Biochemist: How does a binder grip a surface made largely of alanine, glycine, proline and leucine, with charged residues scattered among them? That is the problem at this site on 6-phosphogluconate phosphatase.

The target is: MPAKPLIIFDCDGVLVDSEPISLAVLREALATEGISICDEDARRLFLGRSLATMLAIVKDDYGATLGDGFLEGLRRDLYARFRAELKPTHGIAAAWAELEAAGYAFCVASSSQPERIRLSLEIAGLLPLFAPPIFSASMVENGKPAPDLFLFAAGRMNRQPEECLVIEDSAAGISAAKAAGMRVFAYLGATHARSPGYRDQIAALHPDLMFDAMDNLVQRAAKV

The starting minibinder is: MKEKIIEFLKEILDVLKDLLEDGNYFASDVDSDEDRKIIYKILYIIVRLYKFFYRLLEEVEEE

Predicted starting complex, target first:
């Protein structure tokens, strides 16, 4: 067993502070369809959810069925907003530099489509500076909370689940890592993680560590 | 004397981390693709220097 685990990073809410932007774009798009949802309700209903789940919630809770053009417009608006507003997670570039210097292997495994992941990593400087391996839920049959994505990433990186450490921010992602038999640290420094009750929700899933700053990630990984 | 060298290397690493963090955040605000590419060239060198001094610190600490 190698002394240094493979570190598998989620993207949204871990590498980039994208969830407030995603929710804002979604709320604006829904408003143009005549569906008004306040910030608090949007966070409760949609945070960390897939587009398919979001569409089902809109249908069930607001009585509206959104057409195919809505999703394409939403994606277009999201990417434009990312180019204008998306920021890297504080300390992530330094954390990755330290991981690389210390001899850790790491990769990205995200529920987003490959195009979104690459855009996010490009804007955050992580693609041009580090060019990490990237794995998307589109490459597997079952997305988070199923273990498929993390098992796929580990297999492609030639590692067993017990040799992996997942860095996640979401309930679905933490559940996926545990289902994969992997250790998982919960990152709570993202803007959306400051919502009331979010920390307690994540704690109830029993991640191996909860942390809110990327400082000293190498030291934390060495202790696990 | 090794203790002072170790302290100096740690100071260098701290400065390089700060420059990388601040520089990468700055790059995310730059409008021009050409300007951003220049900034990333600088940051890439900083990443390589960080790795060099990190490994040098390990070598010194092993003695």
């Amino acid at each position: 067993m190698p002394a240094k685990p493979l570190i598998i990073f989620d993207c949204d809410g871990v590498l980039v502070d994208s969830e407030p932007i995603s929710l804002a774009v979604l709320r604006e798009a829904l408003a143009t369809e005549g569906i008004s949802i306040c910030d608090e309700d949007a966070r409760r209903l949609f945070l960390g959810r897939s587009l398919a789940t979001m569409l089902a919630i809109v249908k069930d809770d607001y009585g509206a069925t959104l057409g195919d053009g809505f999703l394409e417009g939403l994606r277009r608006d999201l990417y434009a907003r990312f180019r204008a507003e998306l920021k890297p997670t504080h300390g992530i570039a330094a954390a990755w530099a330290e991981l690389e210097a210390a001899g850790y292997a790491f990769c990205v495994a995200s529920s987003s489509q490959p195009e979104r992941i690459r855009l996010s990593l490009e804007i955050a400087g992580l693609l041009p500076l580090f060019a990490p391996p990237i794995f998307s839920a589109s490459m597997v049959e079952n997305g988070k909370p199923a273990p498929d994505l993390f098992l796929f990433a580990a297999g492609r990186m030639n590692r067993q689940p017990e040799e992996c450490l997942v860095i996640e921010d979401s309930a679905a992602g933490i559940s996926a890592a545990k289902a994969a038999g992997m250790r998982v640290f919960a990152y709570l420094g993202a803007t959306h993680a400051r919502s009331p009750g979010y920390r307690d929700q994540i704690a109830a899933l029993h991640p191996d560590l909860m942390f809110d700053a990327m400082d000293n990630l190498v030291q934390r990984a060495a202790k696990v | 004397m090794k203790e002072k060298i170790i302290e100096f290397l740690k100071e260098i690493l701290d400065v390089l981390k700060d420059l990388l963090e601040d520089g990468n955040y700055f790059a995310s605000d730059v409008d021009s693709d050409e300007d951003r590419k220049i900034i990333y060239k600088i940051l890439y060198i900083i990443v390589r220097l960080y790795k060099f001094f990190y490994r040098l610190l390990e070598e010194v600490e092993e003695e």

Structural biologist: Two binder helices cover the site. Every structure here is predicted, and every change in binding comes from a computational model's assessment, with nothing measured. Positions up to 63 are the binder's; the target residues we discuss run from 87 upward.

Biochemist: What comes of lysine 17 to tyrosine with tyrosine 40 to histidine?

Structural biologist: Lys17 touches target Ala94 and pairs with Glu98; Tyr40 rests on Pro128 and hydrogen-bonds to the Glu122 and Gly125 backbone. The variant is inferior by the score. Both replacements keep nonpolar contacts but lose those polar links. The missing charge or histidine's greater polarity may be responsible.

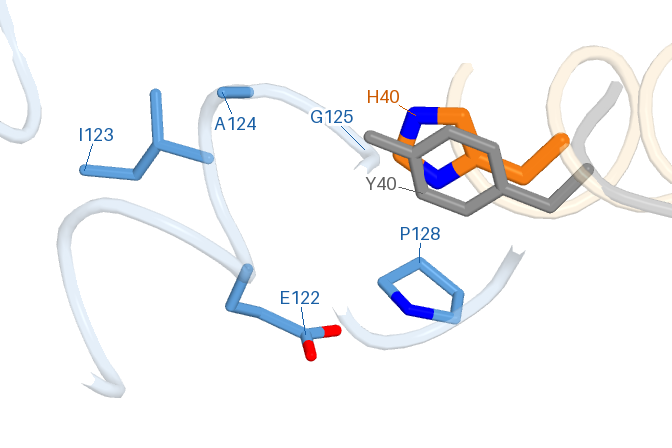
Tyrosine 40 (gray) to histidine (orange), with target Glu122, Gly125 and Pro128 in blue. These views use one predicted model apiece and draw its polar contacts as dashes; the description keeps to bonds found in a majority of the models.

Biochemist: And aspartate 29 to tyrosine with arginine 48 to glutamine?

Structural biologist: The originals form salt bridges with target Lys87 and Glu100, respectively. Replacing them is predicted to be harmless. Gln48 disengages, but Tyr29 lies against Lys87 and binder Lys51 takes over Glu100, probably compensating. The start remains the running best.

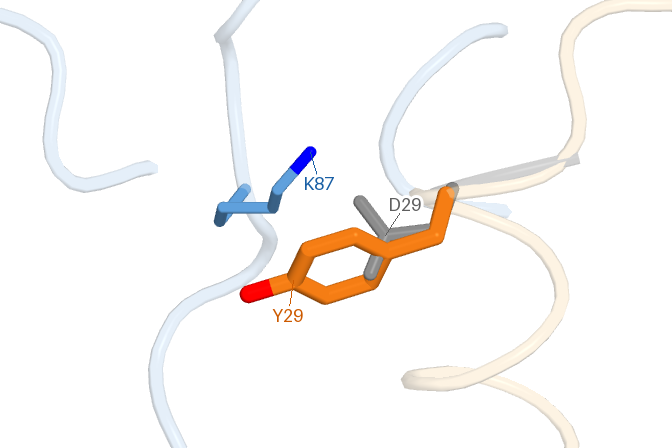
Aspartate 29 to tyrosine, beside target Lys87.

Biochemist: Asparagine 24 to threonine with tyrosine 40 to leucine?

Structural biologist: Asn24 touches target Ala93 and bonds to the Ala124 backbone, near Tyr40's backbone partners. The pair is predicted to be tolerated, though it isn't kept. Thr24 retains Ala93 and Leu40 retains Pro128, suggesting those hydrogen bonds are replaceable.

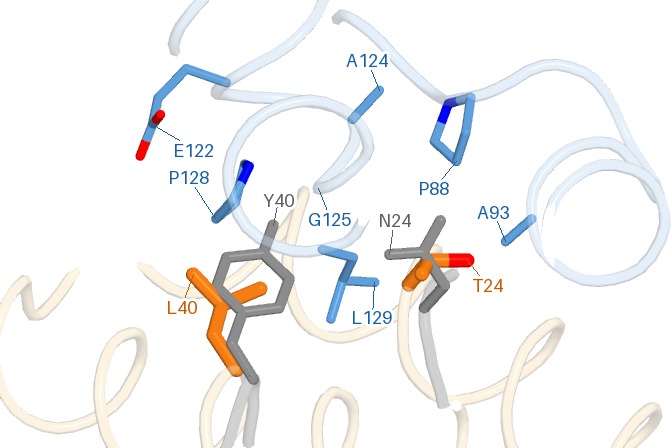
Tyrosine 40 to leucine and asparagine 24 to threonine, with target Ala93, Ala124 and Pro128.

Biochemist: What about tyrosine 25 to aspartate with lysine 51 to isoleucine?

Structural biologist: Tyr25 covers target Lys87 and Pro88, while Lys51 meets Ala101. The modelled interface deteriorates. Ile51 reaches Glu100 and Ala101, but Asp25 holds nothing steadily. Losing either the ring or the positive charge could matter.

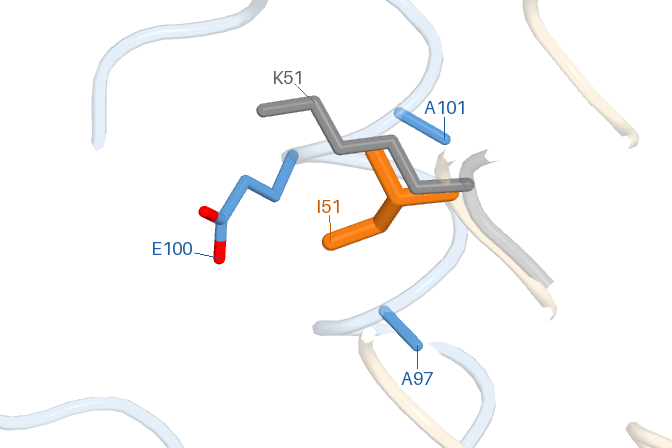
Lysine 51 to isoleucine, near target Ala97, Glu100 and Ala101.

Biochemist: Lysine 17 to tyrosine again, now with tyrosine 50 to leucine?

Structural biologist: Lys17 pairs with target Glu98, and Tyr50 spans Ala97, Glu98 and Ala101. This brings a large predicted loss. Tyr17 touches only Ala94, and Leu50 only Ala97. Alanines make a fairly flat surface, so a broad ring at 50 probably covers them better.

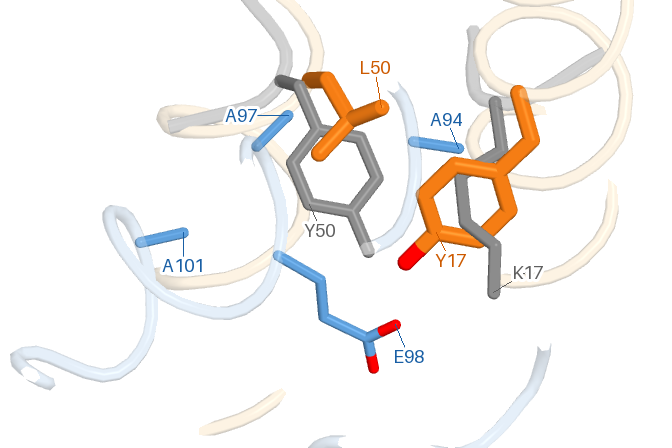
Tyrosine 50 to leucine and lysine 17 to tyrosine, along target Ala94, Ala97, Glu98 and Ala101.

Biochemist: Leucine 43 to isoleucine with lysine 51 to phenylalanine?

Structural biologist: Leu43 sits against target Leu129, and Lys51 against Ala101. The mutations are predicted to be very damaging. No reliable bound arrangement emerges, so contacts cannot explain why.

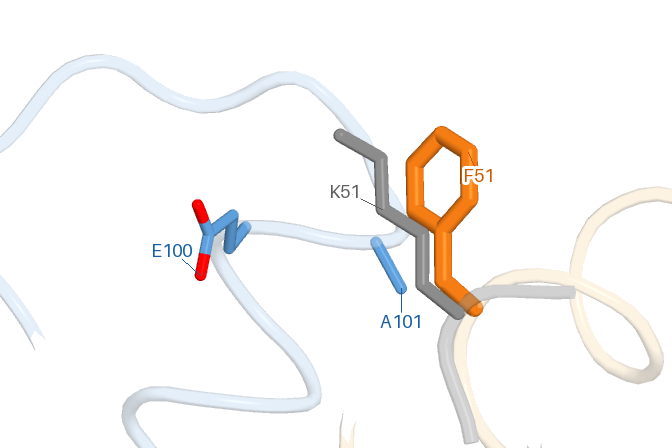
Lysine 51 to phenylalanine, with target Glu100 and Ala101.

Biochemist: How does tyrosine 40 to asparagine fare with lysine 51 to leucine?

Structural biologist: Tyr40 lies over target Gly125 and Pro128; Lys51 meets Ala101. By the score, the variant is inferior. Asn40 keeps only Pro128, and Leu51 touches Glu100 and Ala101. Both may be mismatched: an amide on proline, a hydrocarbon beside an acid.

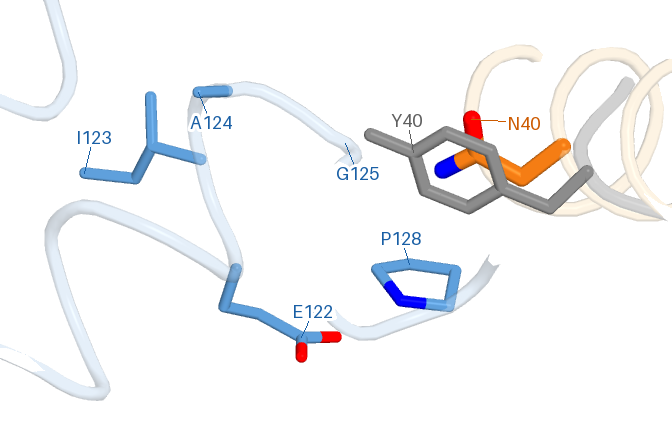
Tyrosine 40 to asparagine, near target Glu122, Gly125 and Pro128.

Biochemist: Aspartate 29 to glutamine with arginine 48 to glutamate?

Structural biologist: These positions supply the bridges to target Lys87 and Glu100. The change is predicted to be harmful. Neither newcomer makes steady contact, although binder Lys51 again picks up Glu100. Unlike tyrosine, Gln29 offers Lys87 no substitute, and Glu48 may repel Glu100.

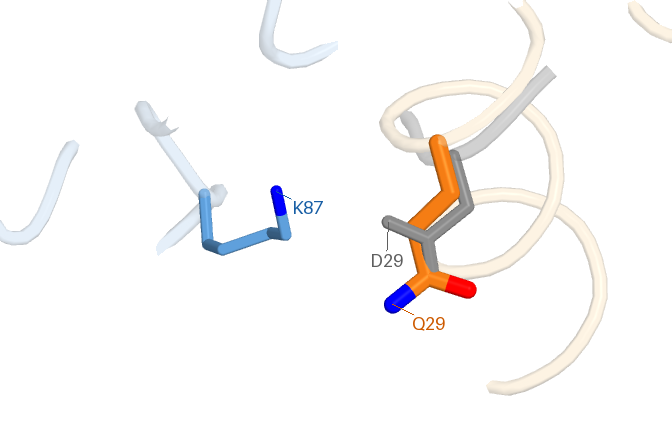
Aspartate 29 to glutamine, beside target Lys87.

Biochemist: Leucine 20 to histidine with lysine 51 to methionine?

Structural biologist: Leu20 contacts target Ala93, and Lys51 contacts Ala101. The predicted loss is large. The binder cannot be placed with confidence, leaving the cause unresolved.

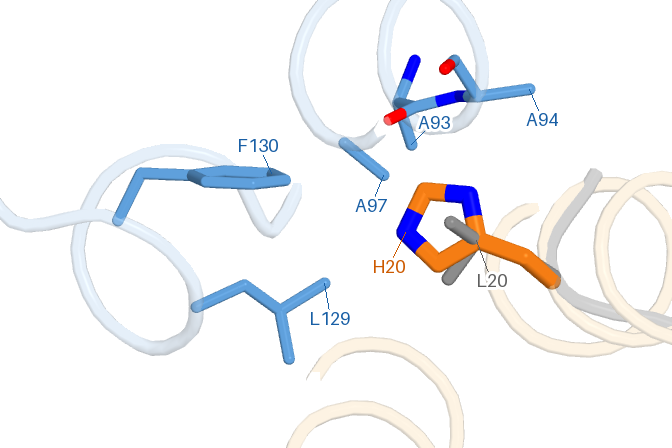
Leucine 20 to histidine, overlaid on the earlier design's pose, with target Ala93, Ala94 and Leu129.

Biochemist: Tyrosine 25 to tryptophan with tyrosine 54 to histidine?

Structural biologist: Tyr25 covers target Lys87 and Pro88; Tyr54 covers Ala101 and Ala102. The swap is predicted to be tolerated, but isn't kept. Both rings preserve those contacts, and Trp25 adds His90, suggesting other aromatics can serve.

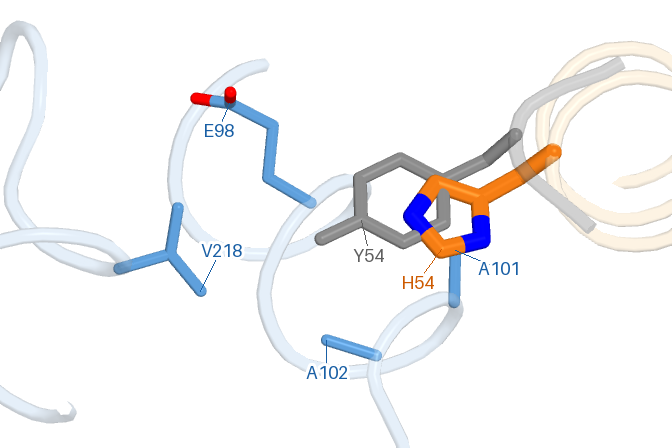
Tyrosine 54 to histidine, near target Ala101 and Ala102.

Biochemist: And leucine 20 to methionine with tyrosine 25 to valine?

Structural biologist: Leu20 meets target Ala93, while Tyr25 covers Lys87 and Pro88. The modelled interface deteriorates sharply. Met20 shifts to Ala94 and Ala97, Val25 loses hold, and binder Lys17 loses its bridge. Valine, like aspartate, may be too short to reach the target's Lys87 loop.

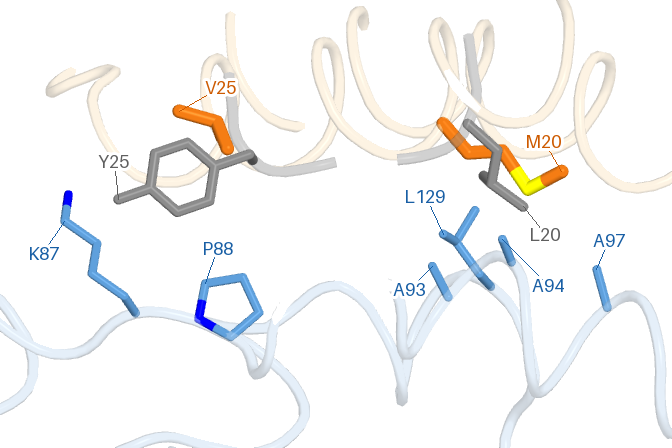
Leucine 20 to methionine and tyrosine 25 to valine, with target Lys87, Pro88, Ala93 and Ala97.

Biochemist: What of tyrosine 44 to phenylalanine with lysine 51 to tyrosine?

Structural biologist: The originals touch target Leu129 and Ala101, respectively. The variant is far inferior by the score. Phe44 only grazes Leu129 and binder Val47 loses Phe130, perhaps outweighing Tyr51's new hydrogen bond to Glu100.

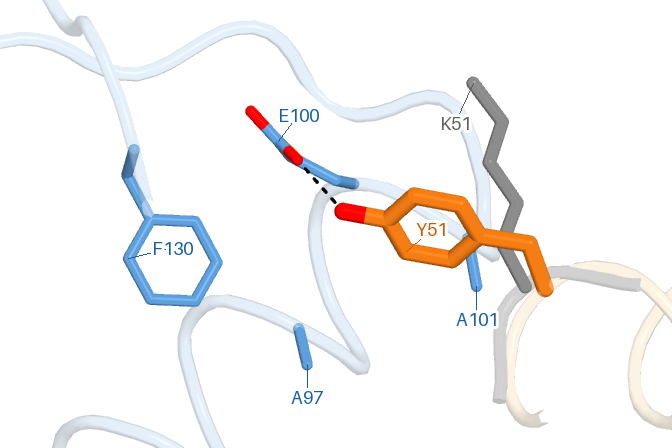
Lysine 51 to tyrosine, with target Glu100, Ala101 and Phe130.

Biochemist: Asparagine 24 to serine with lysine 51 to phenylalanine?

Structural biologist: Asn24 engages target Ala93 and Ala124; Lys51 meets Ala101. This is predicted to be very harmful. Ser24 scarcely reaches the target, while Phe51 contacts Ala97, Glu100 and Ala101. Serine may be too small, or a ring at 51 may be a poor substitute for lysine's charge.

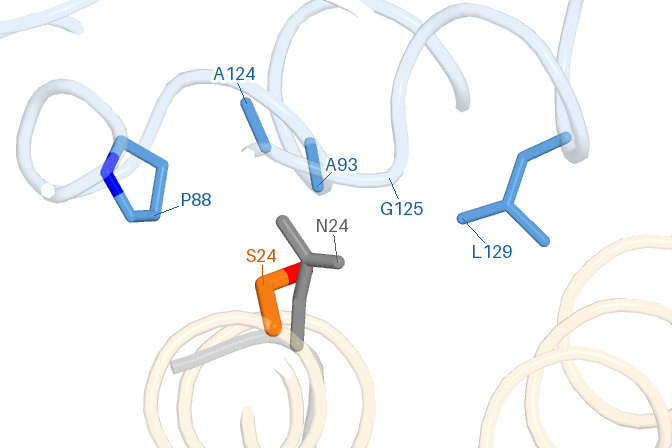
Asparagine 24 to serine, near target Pro88, Ala93 and Ala124.

Biochemist: Leucine 20 to isoleucine with asparagine 24 to phenylalanine?

Structural biologist: Both originals touch target Ala93. The result is a predicted loss. Ile20 adds Ala94 and Phe24 adds Gly125, but binder Tyr40 loses Pro128, possibly through crowding.

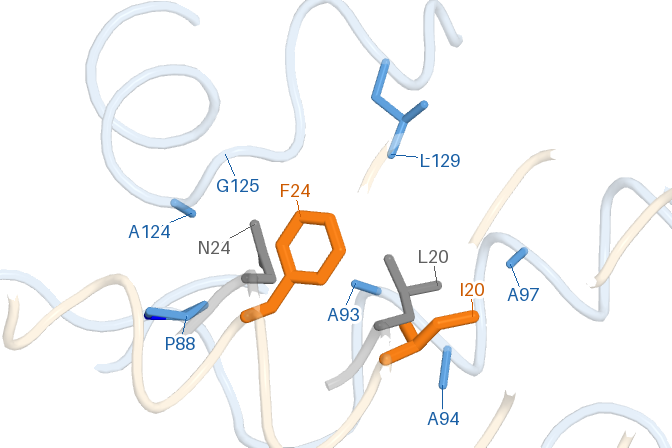
Asparagine 24 to phenylalanine and leucine 20 to isoleucine, with target Ala93, Ala94 and Gly125.

Biochemist: Glutamate 21 to alanine with tyrosine 40 to phenylalanine?

Structural biologist: Glu21 touches target Gly91 and Ala94, near the like-charged Asp215; Tyr40 bonds to target backbone. The pair is predicted to be harmless and isn't kept. Phe40 still covers Pro128, while Ala21 makes only faint contact, perhaps offsetting relief from repulsion.

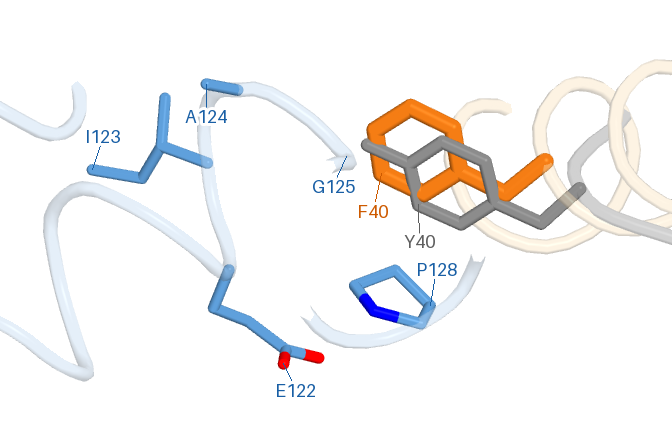
Tyrosine 40 to phenylalanine, over target Ala124, Gly125 and Pro128.

Biochemist: Glutamate 21 to asparagine with asparagine 24 to valine?

Structural biologist: Glu21 lies near target Asp215, and Asn24 engages Ala93 and Ala124. The modelled interface improves, making this the running best. Asn21 hydrogen-bonds to the Ala94 backbone, and Val24 fits against Pro88 and Ala93. Removing repulsion and adding nonpolar contact may both contribute.

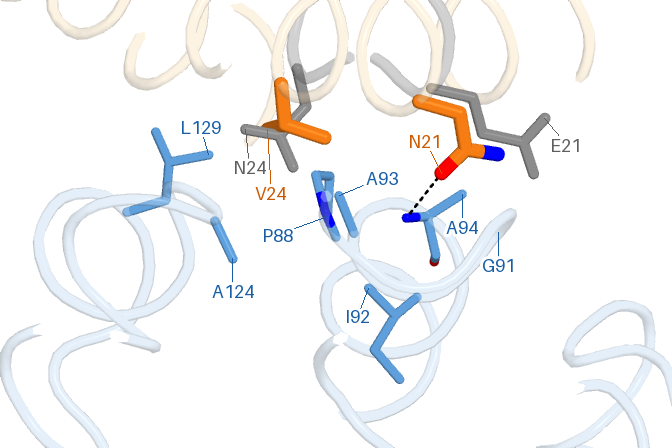
Glutamate 21 to asparagine and asparagine 24 to valine, with target Pro88, Ala93 and Ala94.

Biochemist: On that background, lysine 17 to arginine with leucine 20 to isoleucine?

Structural biologist: Lys17 pairs with target Glu98; Leu20 now only brushes Ala93, Ala94 and Ala97. The mutations are predicted to be tolerated, but aren't kept. Arg17 loses the bridge while Ile20 settles against Ala93 and Ala94, plausibly an even trade.

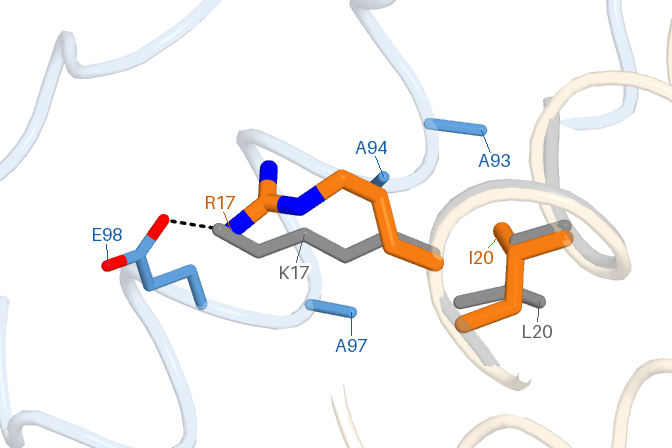
Leucine 20 to isoleucine and lysine 17 to arginine, with target Ala93, Ala94 and Glu98.

Biochemist: Tyrosine 40 to leucine with tyrosine 44 to arginine?

Structural biologist: Tyr40 engages target Glu122, Gly125 and Pro128; Tyr44 touches Leu129. Superior by the score, this becomes the running best. Leu40 keeps Pro128, Arg44 keeps Leu129, binder Ser28 gains Ile123, and Lys51 bridges to Glu100. The binder may seat better, though neither mutation is isolated.

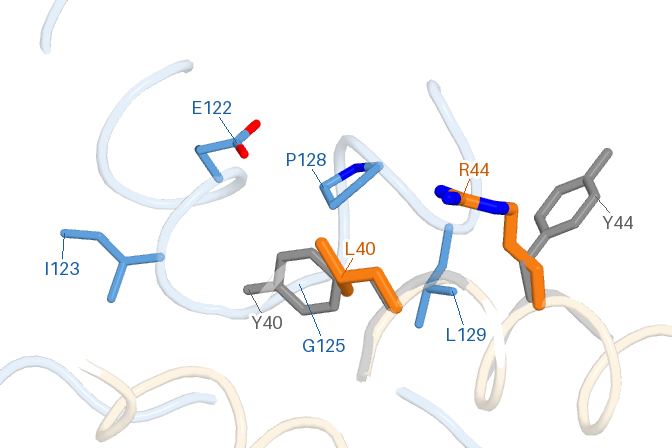
Tyrosine 40 to leucine and tyrosine 44 to arginine, with target Ile123, Pro128 and Leu129.

Biochemist: Which design is best overall?

Structural biologist: The predictions favor the one carrying Asn21, Val24, Leu40 and Arg44: MKEKIIEFLKEILDVLKDLLNDGVYFASDVDSDEDRKIILKILRIIVRLYKFFYRLLEEVEEE

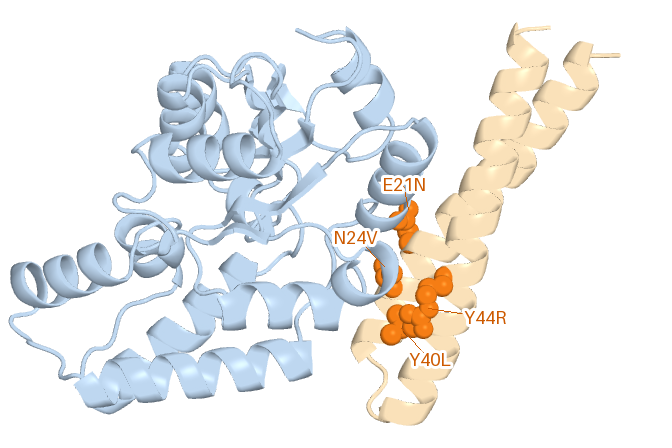
The final complex, with the target pale blue, the binder pale orange and the changed side chains as orange spheres.

Biochemist: So what does this target want?

Structural biologist: The predictions favor aromatic rings at binder positions 25, 50 and 54, over the target's Lys87 loop and alanine-rich helix, and aliphatic side chains at 40, 43 and 47 against Pro128, Leu129 and Phe130. Arginine suits 44, a neutral amide suits 21, and a compact branched residue suits 24. The predictions also favor keeping Lys51 near target Glu100: every variant replacing it is a predicted loss, though always with a second mutation. With that same caution, they disfavor short side chains at 25 or 50, a bulky ring at 24, and acids at 21 or 48 near the target's own.